# Reading a Nanobody Interface on a GIY-YIG Nuclease

Picture a greasy patch on a protein's surface, built from strand, helix and loop, with acidic and polar groups around its rim. That is the surface our binder covers. The target is a bacterial GIY-YIG nuclease family protein, possibly one domain of a longer chain, and the binder is a nanobody.

Target sequence: MPQHEYFVYIMASSTGTLYVGVTSNLEKRVVEHQQGLIEGFTKKYGCNKLIYFEQTSDVRSALEREKQIKNWRREKKQNLLKTLNPQWKDLSLEW
Starting nanobody sequence: QVQLQESGGGLVQAGGSLRLSCAASGNIWSIYLMGWYRQAPGKEREFVAAIFRRGGTNYADSVKGRFTISRDNAKNTVYLQMNSLKPEDTAVYYCASNIPDYWGQGTQVTVSS

Predicted complex (target, then binder):
Amino acid sequence: MPQHEYFVYIMASSTGTLYVGVTSNLEKRVVEHQQGLIEGFTKKYGCNKLIYFEQTSDVRSALEREKQIKNWRREKKQNLLKTLNPQWKDLSLEW
Amino acid sequence: QVQLQESGGGLVQAGGSLRLSCAASGNIWSIYLMGWYRQAPGKEREFVAAIFRRGGTNYADSVKGRFTISRDNAKNTVYLQMNSLKPEDTAVYYCASNIPDYWGQGTQVTVSS
Repeated sequence: MPQHEYFVYIMASSTGTLYVGVTSNLEKRVVEHQQGLIEGFTKKYGCNKLIYFEQTSDVRSALEREKQIKNWRREKKQNLLKTLNPQWKDLSLEW
Repeated sequence: QVQLQESGGGLVQAGGSLRLSCAASGNIWSIYLMGWYRQAPGKEREFVAAIFRRGGTNYADSVKGRFTISRDNAKNTVYLQMNSLKPEDTAVYYCASNIPDYWGQGTQVTVSS
């Protein structure tokens, strides 16, 4: 059976505002953001596009990675996006 | 825990076609996406294409319309069909899954004019 999965992900608004999160259930979490069921930043700024994610089986690595990416300047986050999603497509429509 | 093996590289004339394969083995049920990256001499590795677990695809602009990524779930194999090849497509092509965790050894593609 599969091990537990953890995802570090980035959501974006239509104007390019970025939100970094971590979850054990990426599909459900993205839908929750898109439906406005999560209070806070993503609801306030309309960050409803999934533009990037990473996957690991190690929760400590996921938490450390999420903190690391959160602290990056915008241009560094944008460089990360180029490694998977240079066109800023909503990956939740294609996964 | 996932092993990736690329094949299908080689020498081809400009305008020609090649089909690359990437076979996955091991804990394949944990694979959320598979993709292709390439690295030309003296350049950084760049994204080419990805296919997601549900079949969605994403492509670099430089290959859109020329390359097609696909998957055979029965064989746990991802393919990159490369058409209308150009000398600038010359590179080592790497298969990857669960980025950044798993990478293949690479297969050389050389496109001559």

Residues are numbered sequentially along each chain. On the target, Phe7 and Phe53 in strands, Leu84 and Pro86 in loops, and Leu91 in a helix supply much of the grease, with Trp95 at the chain's end. Glu27 and Glu94 bring negative charge, while Asn85, Gln87 and Lys89 offer polar partners. The starting nanobody meets them mostly through CDR1 and CDR2, and its CDR3 hardly takes part.

Structures and outcomes here are all computed, not measured: each verdict on binding reflects how well a structure prediction model rated the interface. Each variant is compared with the running best.

## 1. Phe52 and Arg54, in CDR2

Q: Is putting glycine in place of both Phe52 and Arg54 likely to be harmful to binding?

A: Yes, likely harmful. In the starting design, binder Phe52 lies against target Phe53, Leu91, Glu94 and Trp95, while binder Arg54 forms a salt bridge with Glu27 and rests on Trp95. The variant has no reliable predicted placement, so no new contacts can be read. Glycine has no side chain to replace either set, which probably explains the loss. The starting design remains the running best.

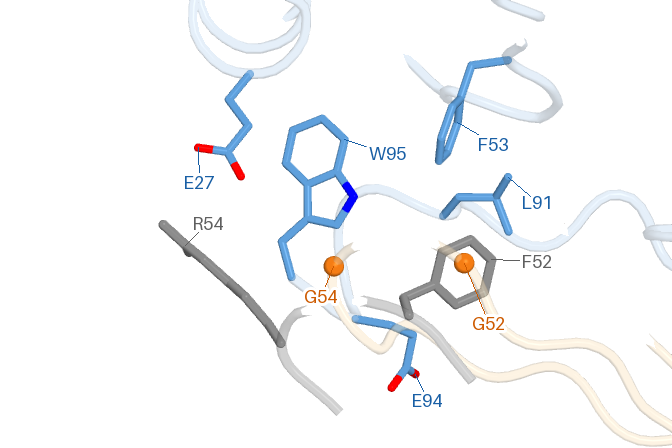
Glycine in place of Phe52 and Arg54, near target Glu27, Phe53, Leu91, Glu94 and Trp95, with old side chains gray, new ones orange and target residues blue. The close-ups each come from a single predicted structure, whose polar contacts are dashed; the text goes by what most predictions agree on, which may be fewer bonds.

## 2. Tyr59 in CDR2, Asn98 in CDR3

Q: Is the variant with histidine in place of Tyr59 and threonine in place of Asn98 worth synthesizing if my goal is tighter predicted binding?

A: No, it is predicted to bind worse. Binder Tyr59 gives a hydrogen bond from its backbone to target Gln87, and binder Asn98 only grazes Gln55. The model cannot settle the variant's pose. A backbone bond need not vanish when a side chain changes, so the contacts don't really explain this result. The running best stands.

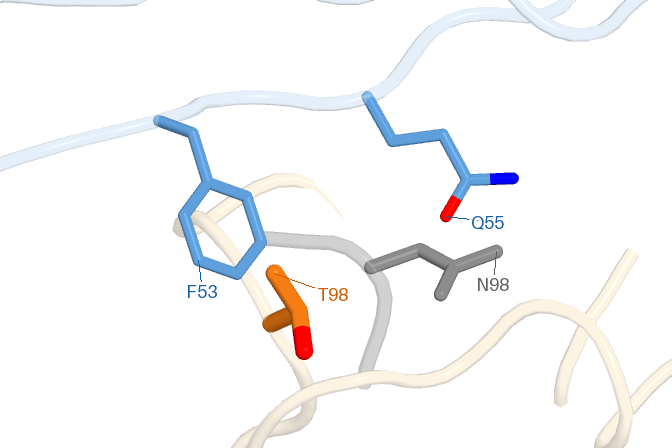
Threonine in place of Asn98, near target Phe53 and Gln55.

## 3. Tyr32 in CDR1, Asn58 in CDR2

Q: If we put leucine in place of Tyr32 and histidine in place of Asn58, do we lose predicted affinity?

A: Yes, affinity is predicted to fall. Binder Tyr32 nestles among target Phe7, Phe53 and Trp95 and hydrogen-bonds to Glu27. Binder Asn58 hydrogen-bonds to Asn85 and to the backbone of Leu84, and lies along Lys89. No trustworthy pose emerges for the variant. Leucine is greasy but cannot hydrogen-bond to Glu27, a plausible part of the cost, though the histidine may share the blame. Nothing is carried forward.

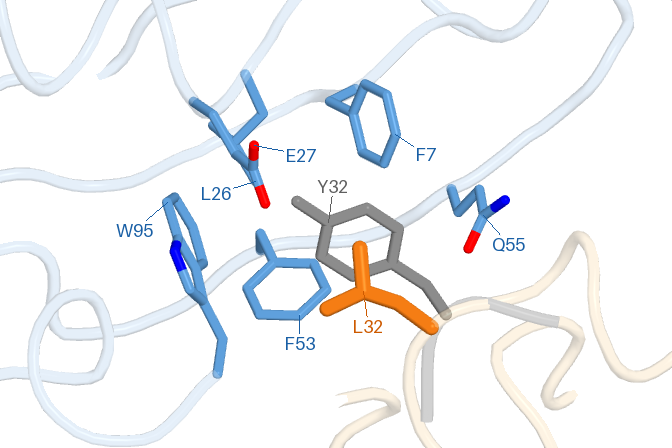
Leucine in place of Tyr32, laid onto the earlier design's pose, near target Phe7, Leu26, Glu27, Phe53, Gln55 and Trp95.

## 4. Leu33 in CDR1, Asn98 in CDR3

Q: What happens to predicted affinity for the target when tyrosine in place of Leu33 and arginine in place of Asn98 are introduced into the binder?

A: Affinity is predicted to rise. Binder Tyr33 touches the same target residues as the leucine did, Phe53 and Leu84. Arg98 is the bigger change on paper: where asparagine merely brushed Gln55, arginine lies against it and forms a salt bridge with Glu5. Opposite charges probably help, but the pair was tested together, so neither mutation earns the credit alone. Elsewhere, Tyr32 now also meets Glu27, and Phe52 reaches Leu84. Both mutations join the running best.

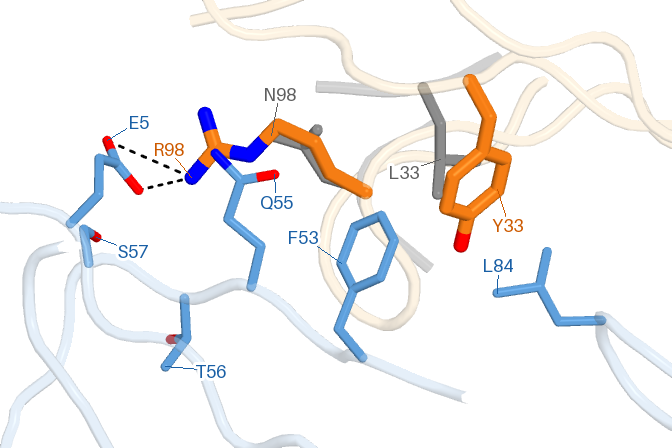
Arginine in place of Asn98 and tyrosine in place of Leu33, near target Glu5, Phe53, Gln55, Thr56, Ser57 and Leu84.

## 5. Phe52, Gly55 and Thr57, in CDR2

Q: Does tryptophan in place of Phe52, with serine in place of both Gly55 and Thr57, leave predicted binding unchanged?

A: No, binding is predicted to go down, and by a lot. In the running best, binder Phe52 sits against target Leu84, Leu91 and Glu94. Gly55 lightly touches Glu94, and Thr57 hydrogen-bonds to Lys89 through its backbone. The variant's pose is too uncertain to interpret. Tryptophan is aromatic too, but larger, and may not fit the space; the two serines cannot be ruled out as causes. The running best is unchanged.

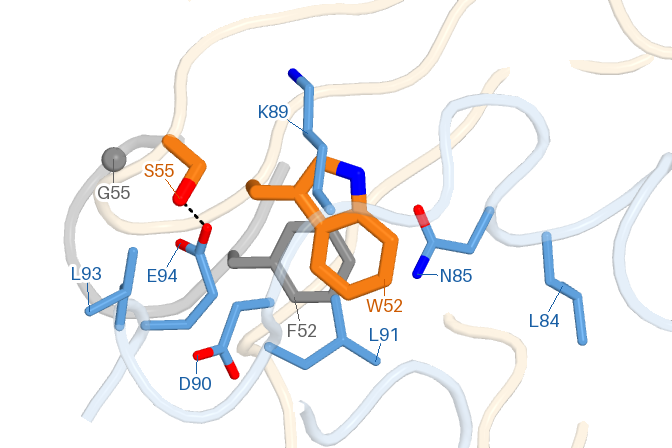
Tryptophan in place of Phe52 and serine in place of Gly55, near target Leu84, Asn85, Lys89, Asp90, Leu91, Leu93 and Glu94.

## 6. Pro100 and Asp101, in CDR3

Q: Does arginine in place of Pro100, together with histidine in place of Asp101, improve predicted binding to the target?

A: Yes, by prediction. Both old residues made only faint contact, Pro100 with target Gln55 and Asp101 with Gln55, Thr56 and Ser57. Arg100 now forms a salt bridge with Glu54, which likely outweighs its closeness to the target's like-charged Arg65. His101 still makes only light contact. Nearby, Ile99 reaches Tyr52 and Leu84, while Arg53 gives up a backbone bond to Glu94. Both mutations are carried forward, their shares unseparated.

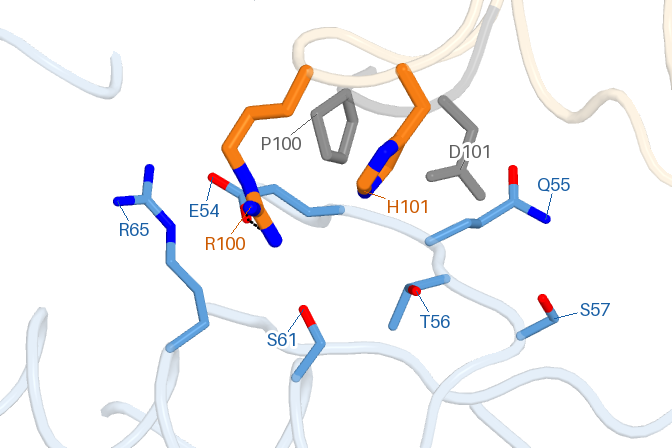
Arginine in place of Pro100 and histidine in place of Asp101, near target Glu54, Gln55, Thr56, Ser57, Ser61 and Arg65.

## 7. Arg98, in CDR3

Q: Is glutamate in place of Arg98 likely to be harmful to binding? It reverses the charge beside target Glu5.

A: No, likely beneficial, and by a large margin. The salt bridge with Glu5 goes. In return, binder Glu98 pairs backbone to backbone with target Gln55 and also lies against Phe53. Tyr32 hydrogen-bonds to Glu27, and Tyr33 to the backbone of Phe53. Some bonds disappear too, from Ser30 to Gln55 and from Asp61 to Gln87. The rearranged contacts seem to be worth more than one salt bridge, though they don't show why glutamate in particular brings them about. This mutation stands alone, so the predicted gain is its own. It joins the running best.

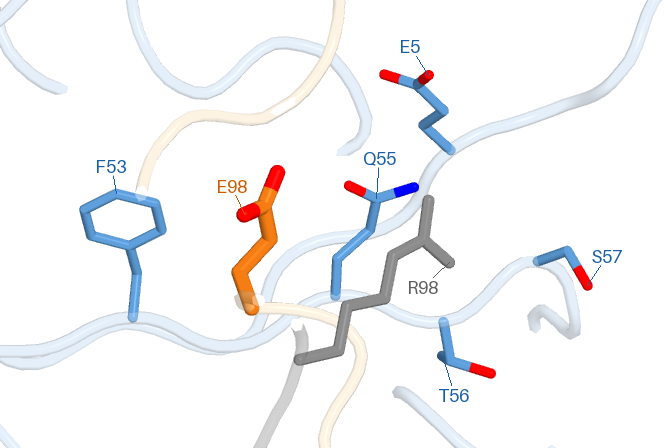
Glutamate in place of Arg98, near target Glu5, Phe53, Gln55, Thr56 and Ser57.

## 8. Ile31 in CDR1, Ile99 and His101 in CDR3

Q: Is the variant with phenylalanine in place of both Ile31 and Ile99, and asparagine in place of His101, worth synthesizing if my goal is tighter predicted binding?

A: Yes, on the prediction it is likely worth it. Positions 31 and 101 have no lasting contact with the target before or after. At 99, isoleucine rests on target Gln55, and phenylalanine covers Thr56 as well. That larger side chain is the likeliest source of the predicted gain, but the three were never separated. All three enter the running best.

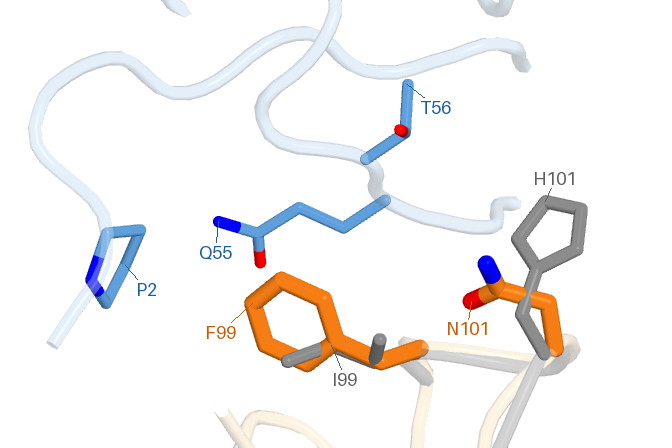
Phenylalanine in place of Ile99 and asparagine in place of His101, near target Pro2, Gln55 and Thr56.

## 9. Gly56 and Asn58, in CDR2

Q: If we put histidine in place of Gly56 and isoleucine in place of Asn58, do we lose predicted affinity?

A: Yes, the predicted affinity falls steeply. Binder Gly56 hydrogen-bonds to target Glu94 through its backbone. Asn58 bonds to Asn85, Lys89 and the backbone of Leu84. The variant cannot be placed with confidence. Isoleucine's side chain cannot hydrogen-bond at all, so Asn58's network probably goes, whatever the histidine adds to the damage. The running best is kept.

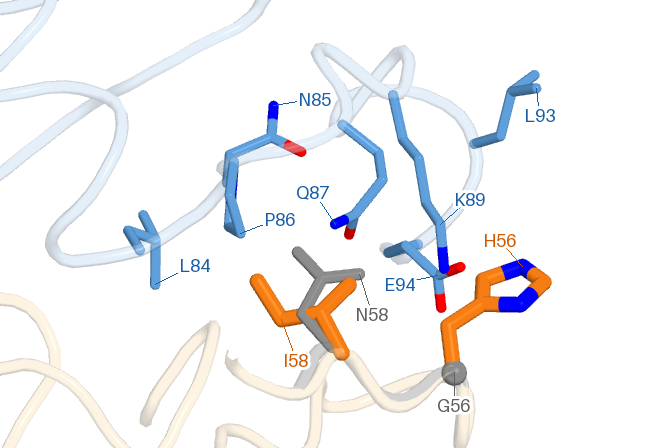
Isoleucine in place of Asn58 and histidine in place of Gly56, laid onto the earlier design's pose, near target Leu84, Asn85, Pro86, Gln87, Lys89, Leu93 and Glu94.

## 10. Tyr32 and Tyr33 in CDR1, Phe99 in CDR3

Q: What happens to predicted affinity for the target when lysine in place of Tyr32, glutamate in place of Tyr33 and tyrosine in place of Phe99 are introduced into the binder?

A: Affinity is predicted to fall sharply. Binder Tyr32 sits among target Phe7, Glu27, Phe53 and Trp95; Tyr33 contacts Phe53 and Leu84; Phe99 covers Gln55 and Thr56. The new arrangement is unresolved. Swapping two aromatic rings for charged chains beside greasy residues is a likely cause, but the trio cannot be untangled. None is carried forward.

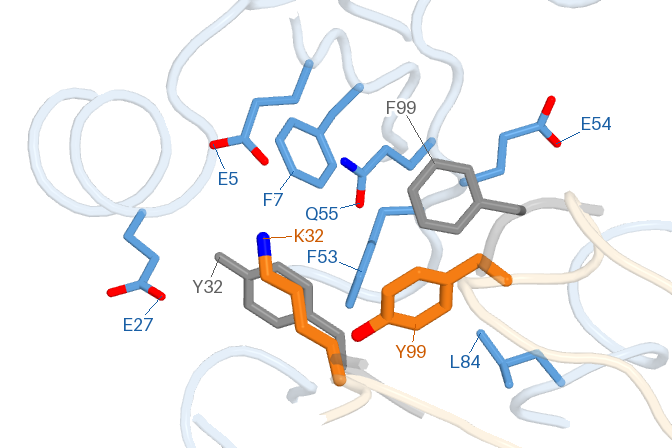
Lysine in place of Tyr32 and tyrosine in place of Phe99, laid onto the earlier design's pose, near target Glu5, Phe7, Glu27, Phe53, Glu54, Gln55 and Leu84.

## 11. Tyr32 in CDR1, Arg54 in CDR2

Q: Does threonine in place of Tyr32, with tyrosine in place of Arg54, leave predicted binding unchanged?

A: No, binding is predicted to go down a long way. Binder Tyr32 has the aromatic surroundings just described, plus its hydrogen bond to target Glu27. Arg54 pairs backbone to backbone with Glu94 and lies over Glu94 and Trp95. The prediction offers no dependable view of the replacements. Threonine keeps a hydroxyl but lacks the ring, which may account for part of the loss. The running best holds.

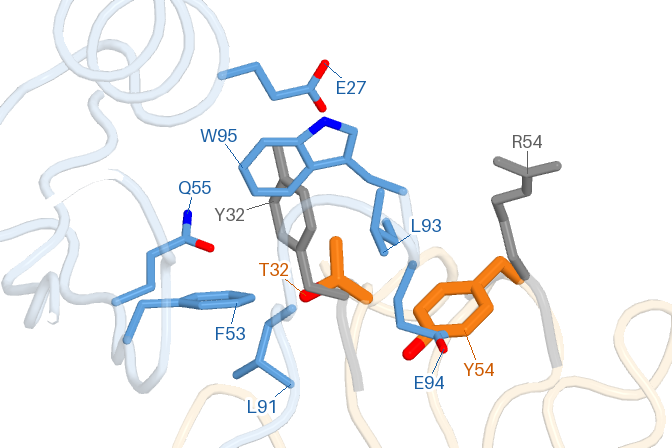
Threonine in place of Tyr32 and tyrosine in place of Arg54, laid onto the earlier design's pose, near target Glu27, Phe53, Gln55, Leu91, Leu93, Glu94 and Trp95.

## 12. Phe52, in CDR2

Q: Does leucine in place of Phe52 improve predicted binding to the target?

A: No, it is predicted to make binding much worse. Binder Phe52 lies against target Leu84, Leu91 and Glu94, and the variant's own contacts can't be read reliably. Leucine is still greasy, so grease alone seems insufficient; the aromatic ring's size and shape probably matter. With a single mutation, the loss belongs to this position. Phe52 stays.

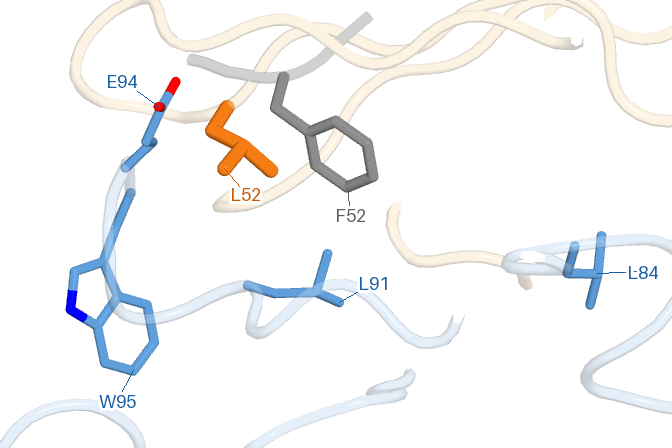
Leucine in place of Phe52, near target Leu84, Leu91, Glu94 and Trp95.

## 13. Tyr59 in CDR2, Phe99 in CDR3

Q: Is proline in place of Tyr59, combined with leucine in place of Phe99, likely to be harmful to binding?

A: Yes, likely very harmful. This time the pose is readable. Binder Pro59 keeps a faint touch on target Gln87 but loses Pro86. Leu99 still rests on Gln55 but no longer covers Thr56, perhaps because it is smaller than phenylalanine. Arg100 also loses hydrogen bonds to Tyr52 and Thr83. Which mutation does more harm is unknown. Neither is adopted.

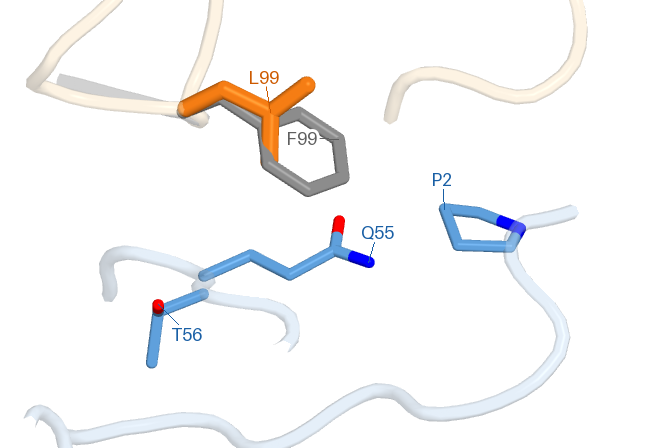
Leucine in place of Phe99, near target Pro2, Gln55 and Thr56.

## 14. Tyr33, in CDR1

Q: Is the variant with leucine in place of Tyr33, the starting residue restored, worth synthesizing if my goal is tighter predicted binding?

A: No, it is predicted to bind far worse. Binder Tyr33 contacts target Phe53 and Leu84 and hydrogen-bonds to the backbone of Phe53. The variant's pose is unclear, but leucine's side chain cannot make that bond, a likely reason for the drop. As the only mutation here, it ties the loss to position 33. Tyr33 remains.

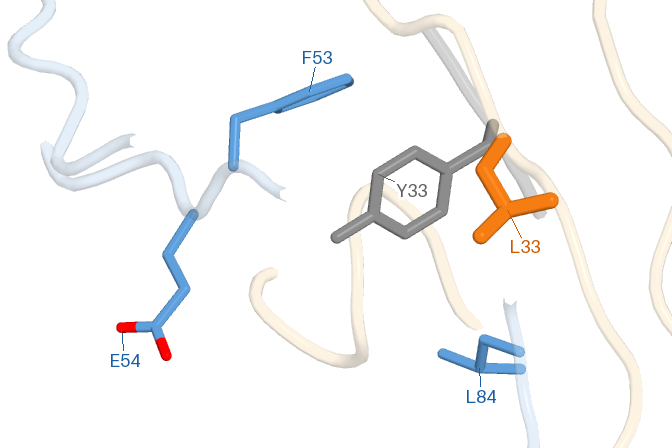
Leucine in place of Tyr33, near target Phe53, Glu54 and Leu84.

## 15. Phe52, Arg53 and Tyr59, in CDR2

Q: If we put leucine in place of Phe52, glutamine in place of Arg53 and arginine in place of Tyr59, do we lose predicted affinity?

A: Yes, a large fall is predicted. The leucine was already costly alone. Binder Arg53 also forms a salt bridge with target Glu27, which uncharged glutamine cannot replace. Tyr59 only skims Pro86 and Gln87. With no firm pose, the extra effect of the last two mutations stays unknown. The running best is untouched.

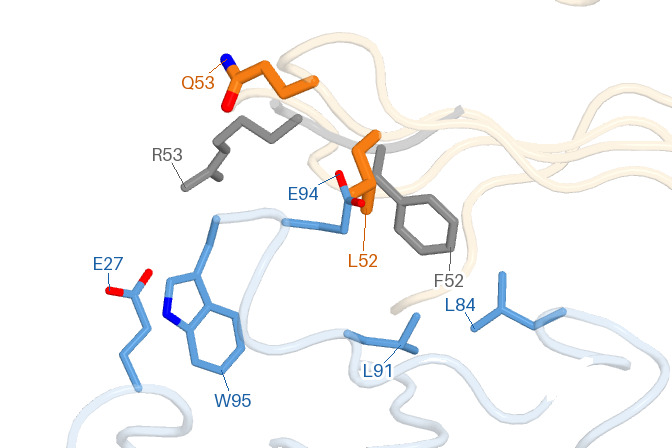
Leucine in place of Phe52 and glutamine in place of Arg53, laid onto the earlier design's pose, near target Glu27, Leu84, Leu91, Glu94 and Trp95.

## 16. Tyr32 in CDR1, Phe99 in CDR3

Q: What happens to predicted affinity for the target when tryptophan in place of Tyr32 and valine in place of Phe99 are introduced into the binder?

A: Affinity is predicted to fall. Binder Trp32 keeps the contacts with target Phe7, Glu27, Phe53 and Trp95 but loses the hydrogen bond to Glu27. Val99, small and not aromatic, merely skims Gln55, which may weaken this edge. Arg100 swaps its bonds to Tyr52 and Thr83 for a salt bridge with Glu54, close to Arg65. The two mutations' shares can't be divided, and neither is kept.

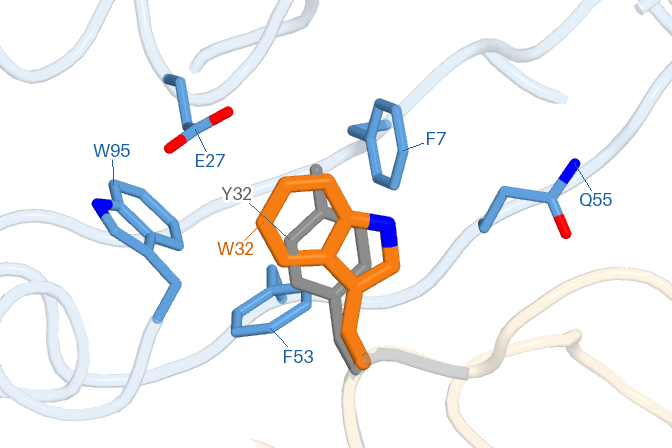
Tryptophan in place of Tyr32, near target Phe7, Glu27, Phe53, Gln55 and Trp95.

## 17. Glu98, Phe99 and Arg100, in CDR3

Q: Does asparagine in place of Glu98, with proline in place of Phe99 and leucine in place of Arg100, leave predicted binding unchanged?

A: No, binding is predicted to go down severely. Binder Asn98 lacks the backbone pairing that Glu98 made with target Gln55, Pro99 has only a faint touch on Thr83, and Leu100 cannot replace arginine's hydrogen bonds to Tyr52 and Thr83. Losing those polar bonds probably hurts, though all three mutations act at once. New bonds from Tyr59 and Asp61 to Gln87 don't rescue the prediction. The running best survives.

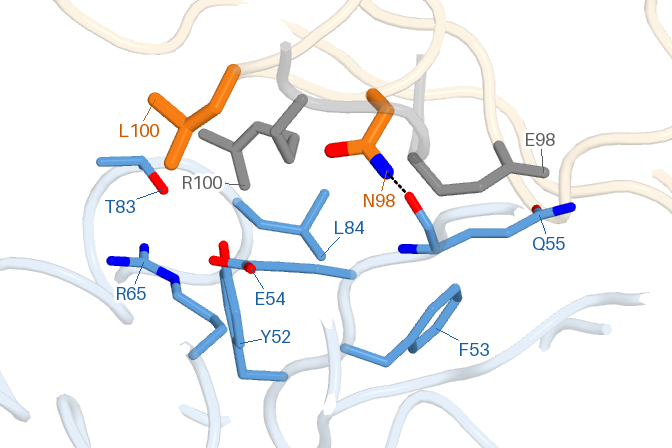
Leucine in place of Arg100 and asparagine in place of Glu98, near target Tyr52, Phe53, Glu54, Gln55, Arg65, Thr83 and Leu84.

## The final design

The overall best is the design reached with Phe31, Phe99 and Asn101, which also carries Tyr33, Glu98 and Arg100. It is predicted to bind far better than the start, through a confidently modelled interface.

Final nanobody sequence: QVQLQESGGGLVQAGGSLRLSCAASGNIWSFYYMGWYRQAPGKEREFVAAIFRRGGTNYADSVKGRFTISRDNAKNTVYLQMNSLKPEDTAVYYCASEFRNYWGQGTQVTVSS

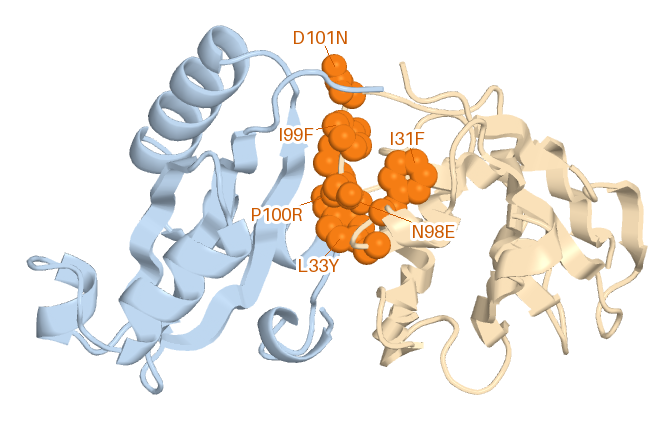
The whole final complex, with the target pale blue, the binder pale orange and the side chains that differ from the start as orange spheres.

## What does this target want from a binder?

The predictions favor aromatic side chains against the greasy patch. The firmest cases are binder Phe52, beside target Leu84 and Leu91, and Tyr33, beside Phe53 and Leu84: leucine alone at either position is predicted to be very costly. Tyr32 also looks valuable for combining a ring with a hydrogen bond to Glu27. Leucine, lysine, threonine and tryptophan all did worse there, but always alongside other mutations.

Around the rim, they favor polar and positive groups. Asn58 suits Asn85, Lys89 and the backbone of Leu84; Arg53 suits Glu27; Arg54 suits Glu94 and Trp95. Replacing any of these went badly, though never in isolation. Changes at Gly55, Gly56, Thr57 and Tyr59 also appeared only in losing combinations, so caution is sensible there.

In CDR3, glutamate at 98 is clearly favored over arginine, a reminder that a salt bridge isn't always the better bargain. Phe99 and Arg100 look favorable: tyrosine, leucine, valine and proline at 99, and leucine at 100, all came with losses, but in company. Phe31 and Asn101 make no steady contact, so their value is open.

What to avoid, then? On these predictions, trimming the central aromatics and, with less certainty, putting charge in the greasy patch or trading away the hydrogen bonds at its rim. Whether the final design truly binds remains for experiment to say.